# Shaping a minibinder against an archaeal HrcA domain protein

The target is a winged helix-turn-helix HrcA DNA-binding domain-containing protein from an ANME-2 cluster archaeon: MNLSLTQEKILSNLIYLYNKNDRPLQASEVAKTTGLNVGTIRNHMQILKMLKMTKGITGPKGGYIPTSKAFNGYSPNNKSNLNMYLNKIKLKDVTICEIRLNPKDNSTYSGSIKIIGNMEYFSVGDTVTIQTPNNNSSMIKGIITGRDFNTNTLFSSPIEILVE

The starting binder has 72 residues: MSGLDITITFFPGGGVLVEVSFDDDDDDDDKEKKIKLAAKFVRLVLQEYAEDGEQEEIDEKDAIEYVKENKQ

The predicted pose of the binder on its target:
């Protein structure tokens, strides 16, 4: 079955949210994770319902759920739109899962970066840069202060936010 | 900026969630500064994921509303 790229994005986010929350999800909740407006989500949900990929659940605790057909016929794309550079060298085997930021002072932060990939690449004192693929510009730059191999998390301070 | 935590989670399949936490004890000026800083980040992150051309560009007002709705 061939869904549009937008429909795949909506469906994969619905599946993820459903697995995380174990309840029907409102269109607004899917909008927040996809960056699409609620009307666009609802329009695509109507099509996904007709394709038997989602179900609508009515009532005050209603929303959308994925069907067994969605789980069986769709493999979530493990896609990160962010590129990680280690000391100016692009890492191809690293996917960024989570970035946590805690402000320190004017435009500097401390925080953490959770990854899927080989933690052995990184050492304390290394510089990591996270870059958007669309702008081809640096978004975050930080110095590694620690690693937690149990959680695949890099700790960093200072972190600079390089966007306007 | 003490008391502001921003968490960006990237999901399989290309989804993203930005969650914000700040101290309810802050005065109104500090809260506004934290919301505006978070909104700049939200706007950037969500704009990357609206690239399919089926979503209007996310303006500052939309990003501020997102921050308020995703406050923990």
């Amino acid at each position: 079955m061939n869904l549009s790229l937008t429909q795949e994005k909506i469906l994969s986010n619905l599946i993820y949210l459903y697995n995380k929350n174990d309840r029907p999800l409102q269109a607004s909740e899917v909008a927040k994770t996809t960056g699409l407006n609620v009307g666009t989500i609802r329009n695509h949900m109507q099509i996904l319902k007709m394709l038997k990929m989602t179900k609508g659940i009515t009532g005050p605790k209603g929303g959308y759920i994925p069907t067994s057909k969605a789980f069986n016929g769709y493999s979530p794309n493990n896609k990160s739109n962010l590129n990680m550079y280690l000391n100016k060298i692009k890492l191809k085997d690293v996917t960024i899962c989570e970035i946590r930021l805690n402000p320190k002072d004017n435009s500097t932060y401390s925080g953490s970066i959770k990854i899927i990939g080989n933690m052995e690449y990184f050492s304390v004192g290394d510089t990591v840069t996270i870059q958007t693929p669309n702008n081809n510009s640096s978004m975050i730059k930080g110095i590694i202060t620690g690693r937690d191999f149990n959680t695949n998390t890099l700790f960093s301070s200072p972190i600079e936010i390089l966007v306007e | 900026m003490s008391g502001l935590d921003i968490t960006i989670t990237f999901f399989p399949g290309g989804g993203v969630l930005v969650e914000v936490s700040f101290d309810d004890d802050d005065d109104d000026d500090d809260k506004e500064k934290k919301i505006k800083l978070a909104a700049k980040f939200v706007r950037l992150v969500l704009q990357e994921y609206a690239e399919d051309g089926e979503q209007e560009e996310i303006d500052e007002k939309d990003a501020i509303e997102y921050v308020k709705e995703n406050k923990q």

The site is an exposed strand edge. The binder's first strand pairs, backbone to backbone, with target C97, I99 and L101, while its first helix lies against target residues including M139, I161 and V163.

Every structure and outcome here is a computed prediction, untested by experiment. Each step makes replacements in the incumbent, the best design so far.

## 1. D30E + K34Q

How would D30E + K34Q change engagement with the target? Predicted engagement weakens. Neither helix position had a steady contact, and now E30 only grazes target N106, and Q34 target P103 and Y109. These contacts do not explain the decline. The starting design stays.

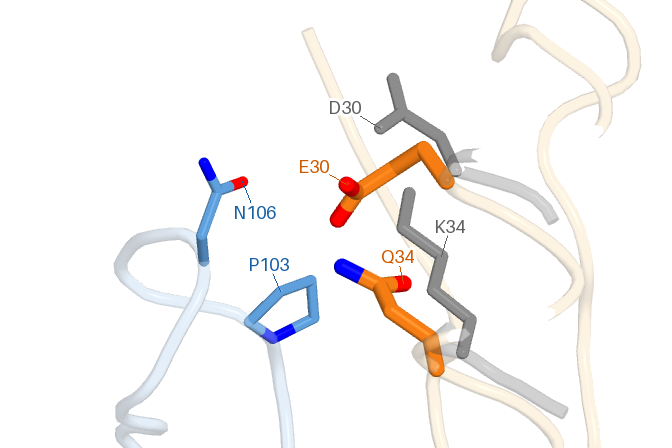
D30E + K34Q near target P103 and N106, with old side chains gray, new ones orange and target residues blue. Dashes in these pictures mark polar contacts in a single prediction; a bond that most other predictions lack is treated as absent in the text.

## 2. D5T

What's the verdict on D5T? Neutral: predicted binding is about unchanged. Threonine keeps this strand position's hydrogen bond to target N102 and adds packing on target R100 as the pose shifts. That is not enough to displace the incumbent.

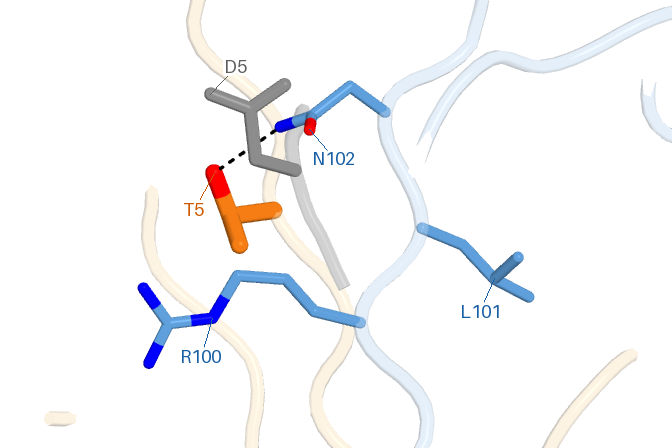
D5T beside target R100, L101 and N102.

## 3. D30E + L37F + E54R

Does D30E + L37F + E54R hurt or help? It hurts predicted binding. In a shifted pose, helix position 37 loses its light touch on target Y109, and loop position 54 leaves target T6. None of the new side chains finds a steady partner, and all are dropped.

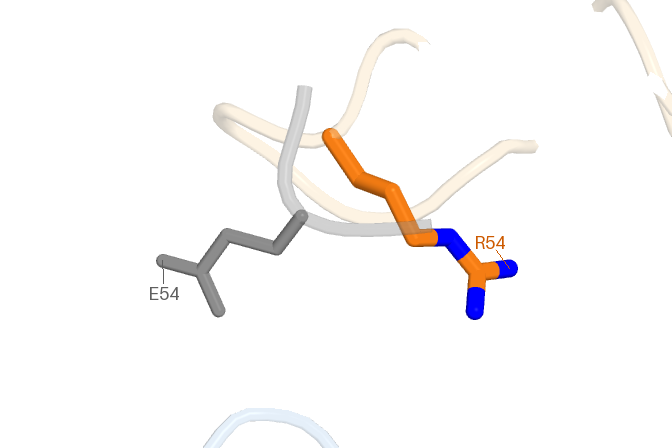
E54R, with no target residue close enough to draw.

## 4. D5T + L37F

Does D5T + L37F improve on the incumbent? Yes, predicted binding improves. T5 again meets target R100 and N102, while F37 now packs against target P103 and Y109, ring-shaped partners that suit an aromatic side chain. Since D5T alone was neutral, phenylalanine probably matters, though step 3 shows that it depends on context. Both replacements carry forward.

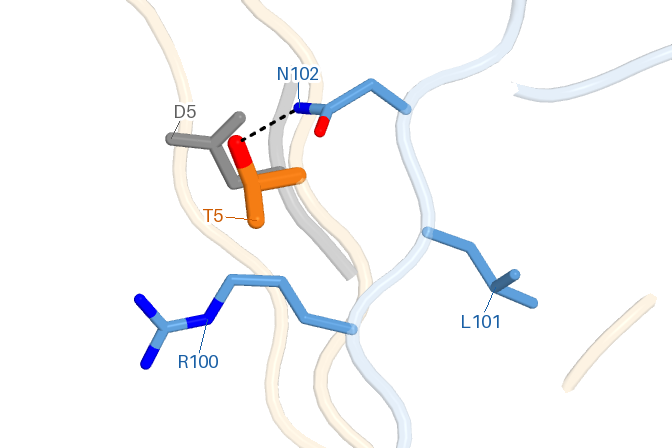
D5T against target R100, L101 and N102.

## 5. T7A + F10Y

What would T7A + F10Y do to engagement? It weakens sharply in the prediction, leaving no reliable pose. On the pairing strand, T7 had packed on target E98 and hydrogen-bonded to R100, while F10 lay among target L82, I96, C97 and I99. Losing threonine's bond could be costly, as could pushing a hydroxyl into that greasy patch. The pair is discarded.

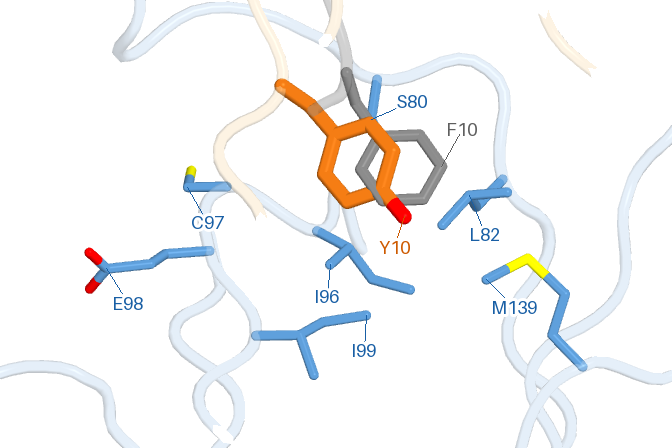
F10Y among target S80, L82, I96, C97, E98, I99 and M139.

## 6. I6W + T7D + F11E

How should we judge I6W + T7D + F11E? Very unfavourable, with much weaker predicted binding. W6 keeps the backbone pairing and adds packing on target L101, Y109 and I161. D7 forms a salt bridge with target R100 but sits near the like-charged E98, and position 11 loses target K9. The pose also shifts, pulling binder L4 off target N102 and P103. Repulsion and displacement may outweigh the gains, so the incumbent stands.

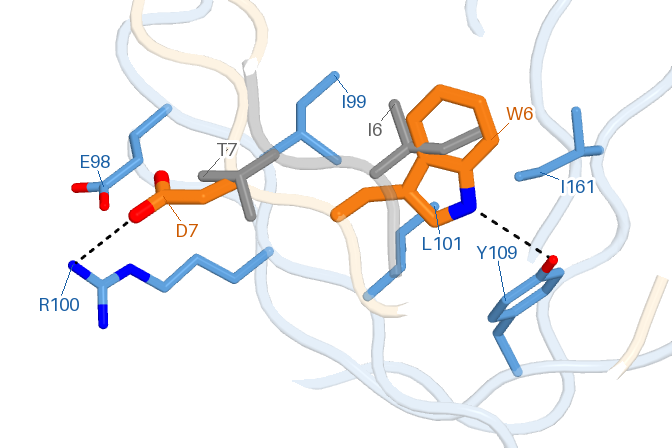
I6W + T7D with target E98, I99, R100, L101, Y109 and I161.

## 7. L17F + F41V + E48K

Is L17F + F41V + E48K a help or a hindrance? A help, as modelled. Position 17, on the second strand, gives up a faint contact with target K9. On the helix, F41 had packed on target L101 and I161, whereas V41 only brushes Y109 and I161. Position 48 trades hydrogen bonds with target N135 and S138 for bonds to the backbone of L162 and E164, where lysine can donate to carbonyl oxygens. Credit cannot be divided, and all three carry forward.

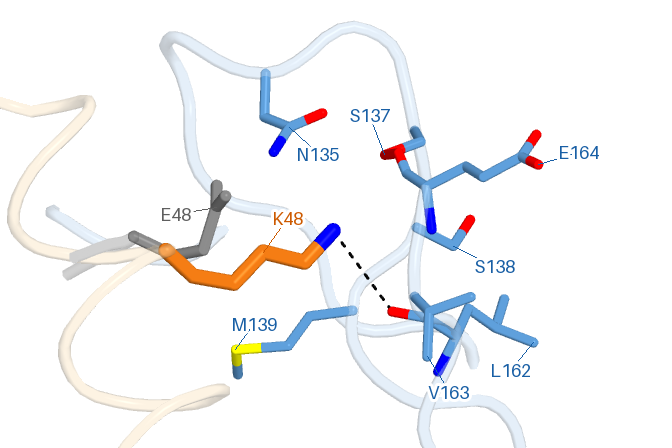
E48K near target N135, S137, S138, M139, L162, V163 and E164.

## 8. I8E + E51G + E54Q

Is binding better with I8E + E51G + E54Q? No, predicted binding falls steeply, and the binder cannot be placed with confidence. I8 had paired with the backbone of target I99, E51 skimmed target N134 and N135, and E54 had no steady partner. A charge beside hydrophobic I99 could disturb the pairing, and glycine could loosen the helix. None is kept.

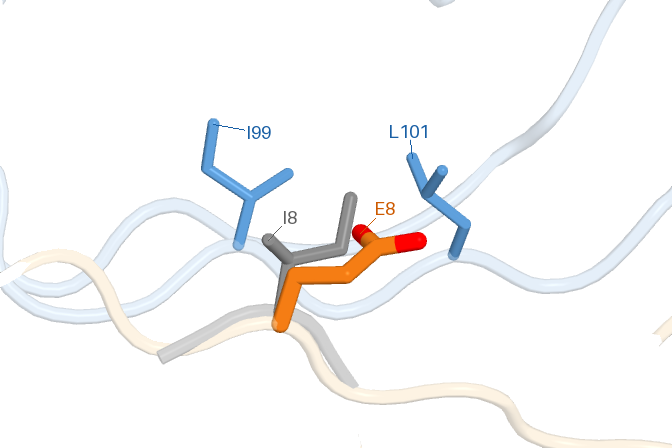
I8E, laid onto the earlier pose, beside target I99 and L101.

## 9. I8V + G13E

How would engagement respond to I8V + G13E? It stays about level in the prediction. Valine, also branched and hydrophobic, preserves the pairing with target I99. Loop position 13 goes from grazing target N78 and N81 to packing on S4, L5 and K79, with a hydrogen bond to the L5 backbone. Binder Y49 loses target L82 as the pose moves, perhaps offsetting this. The incumbent remains.

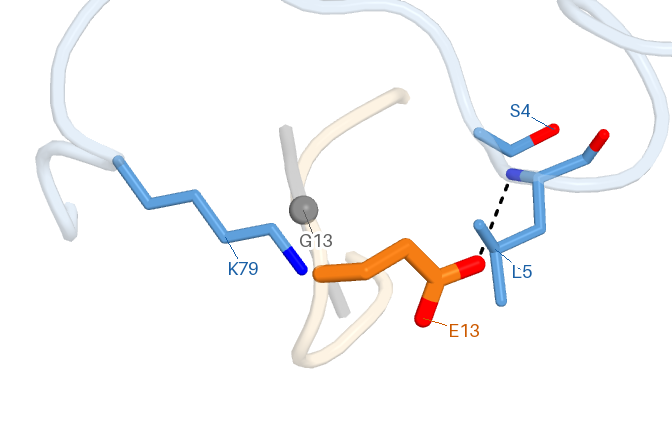
G13E with target S4, L5 and K79.

## 10. E54R

What's the verdict on E54R alone? Favourable: predicted binding improves. Glutamate had no steady contact, but arginine hydrogen-bonds to the backbone of target S80 and packs on P133. Binder D52 also gains a bond to target T132. Arginine's reach probably helps, given a suitable pose, since it found no partner in step 3. This is the new incumbent.

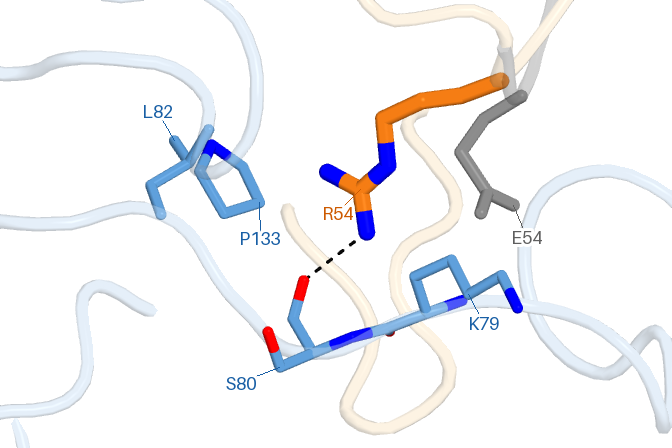
E54R near target K79, S80, L82 and P133.

## 11. G14A + F17R + Y66R

Does G14A + F17R + Y66R help or hurt? It hurts predicted binding badly, and no trustworthy pose emerges. G14 had only skimmed target N81, while F17 and the second helix's Y66 had no steady contacts. The interface offers little explanation, though swapping two aromatics for charges might unsettle the binder's own fold. The set is rejected.

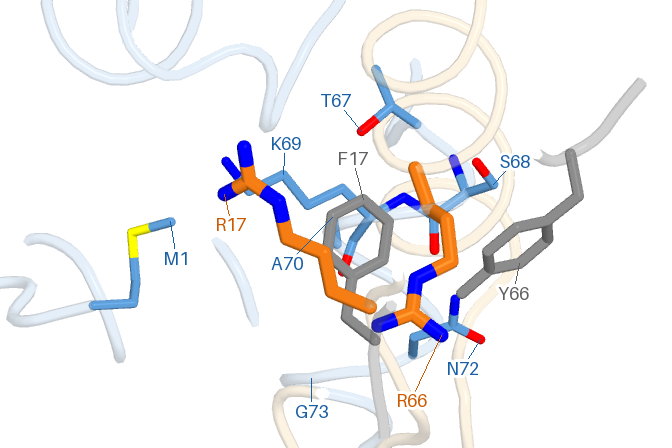
F17R + Y66R, laid onto the earlier pose, near target M1, T67, S68, K69, A70, N72 and G73.

## 12. M1S + K34Q

Does M1S + K34Q outdo the incumbent? No, predicted binding declines greatly. The binder's terminal methionine packed on target P103, and the short, polar serine does not. Position 34 has no steady contact either way. Lost cover over the proline is a plausible cause, but K34Q also featured in step 1's decline. Neither is kept.

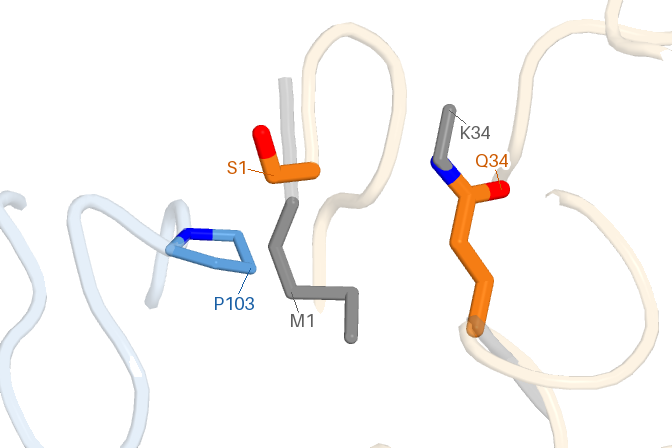
M1S + K34Q with target P103.

## 13. V41F + R43Q

How would V41F + R43Q alter engagement? It is predicted to weaken. The restored phenylalanine adds target L101 to valine's partners, Y109 and I161, while position 43 stays out of contact. But the pose shifts, so binder L44 loses target I161 and K48 loses target S138 and M139. The ring may prop the helix away. The incumbent holds.

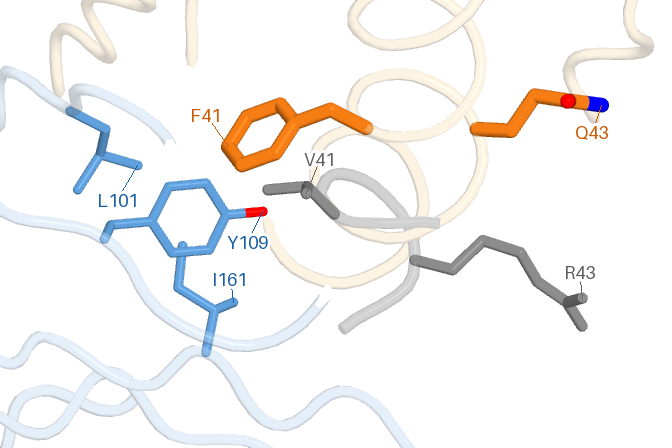
V41F + R43Q with target L101, Y109 and I161.

## 14. L4T

What should we make of L4T? Strongly unfavourable, with far weaker predicted binding. Like leucine, threonine at this loop position packs on target P103 and makes a backbone hydrogen bond to N102. The contacts do not explain the drop, although a smaller, more polar side chain may cover proline less well. Leucine stays.

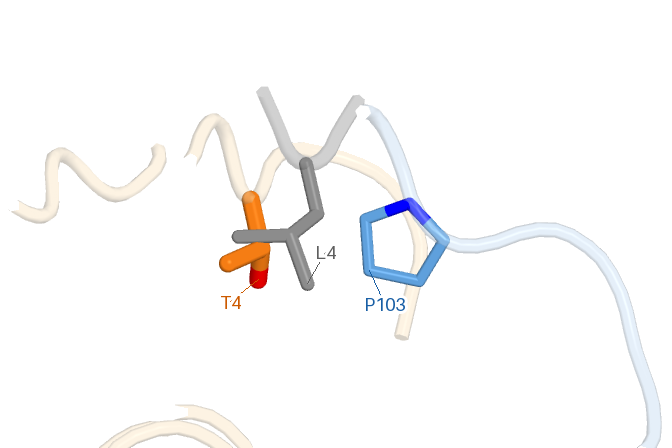
L4T beside target P103.

## 15. I6A + R43Q + K48A

Would I6A + R43Q + K48A hurt or help? It hurts predicted binding severely. A6 still pairs with target L101, and position 43 remains unengaged. A48 keeps contact with target M139 but loses lysine's hydrogen bonds to S137 and S138, and binder V41 slips off target I161. Both lost bonds and lost hydrophobic bulk may contribute. All three are dropped.

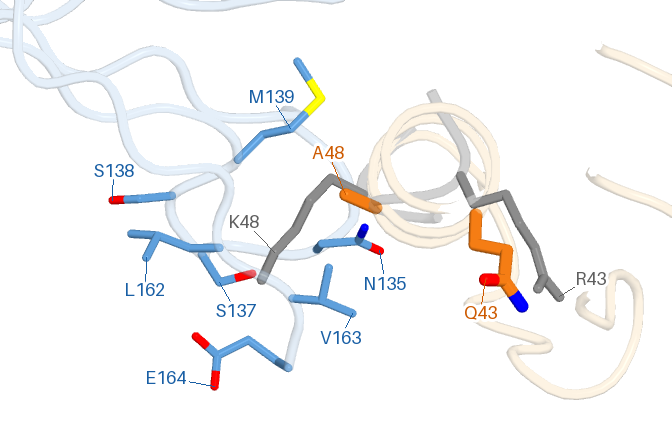
K48A + R43Q with target N135, S137, S138, M139, L162, V163 and E164.

## 16. L4V + T7F

Has binding improved with L4V + T7F? No, it is predicted to decline. V4 still packs on target P103 but lacks leucine's backbone bond to N102. F7 keeps target R100 and loses threonine's contact with E98. Either loss could matter, and the incumbent is retained.

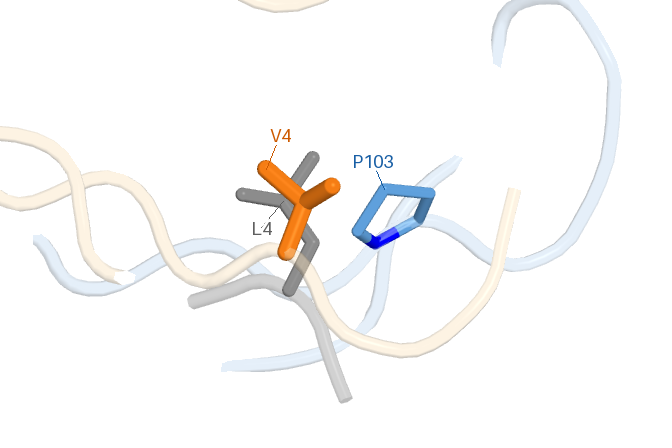
L4V beside target P103.

## 17. L4Y

How would L4Y change engagement? Predicted engagement weakens greatly. Tyrosine packs on target P103, but the backbone bond to N102 disappears, and in the shifted pose binder F37 loses target P103 and Y109. The larger ring probably crowds this corner. With threonine and valine also in poorer designs, leucine seems to offer the best size and shape of those tried, and it stays.

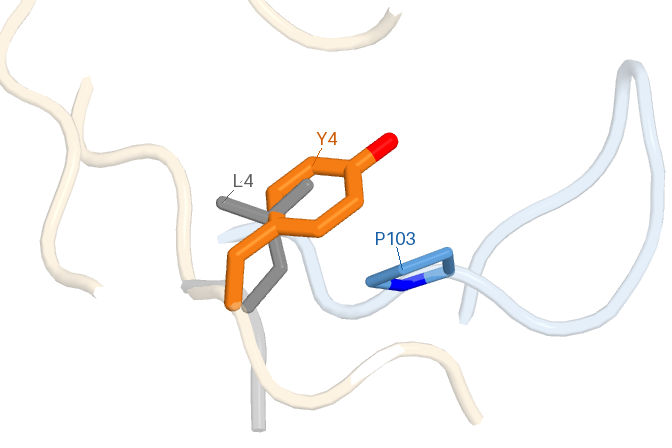
L4Y beside target P103.

## What this target wants

The best design comes from step 10 and carries D5T + L17F + L37F + F41V + E48K + E54R. It has a confidently modelled interface and is predicted to bind far better than the start.

Its sequence is: MSGLTITITFFPGGGVFVEVSFDDDDDDDDKEKKIKFAAKVVRLVLQKYAEDGRQEEIDEKDAIEYVKENKQ

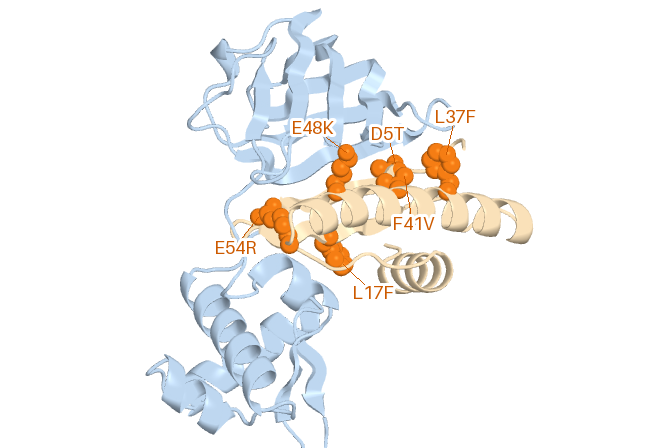
The final complex, with the target pale blue, the binder pale orange and side chains that differ from the start as orange spheres.

The predictions favor a strand whose hydrophobic I6, I8 and F10 pair with target L101, I99 and C97. Small, polar T5 and T7 suit the neighbouring target E98, R100 and N102. Binder M1, L4 and F37 supply nonpolar cover for target P103, with F37 also reaching Y109.

Along the helix, they favor compact V41 and hydrophobic L44 against target I161, and aromatic Y49 against target L82 and T132. Beyond that packing, hydrogen-bonding side chains suit the target's loops: binder K48 reaches S137 and S138, E51 and D52 meet T132, N134 and N135, and the long R54 reaches S80.

They argue against replacing L4 and, less certainly because those replacements came in groups, against acidic residues in the pairing strand, bulk at binder position 41, and shortening M1, I6 or K48. Extra contacts seem worthwhile only when the existing ones stay seated.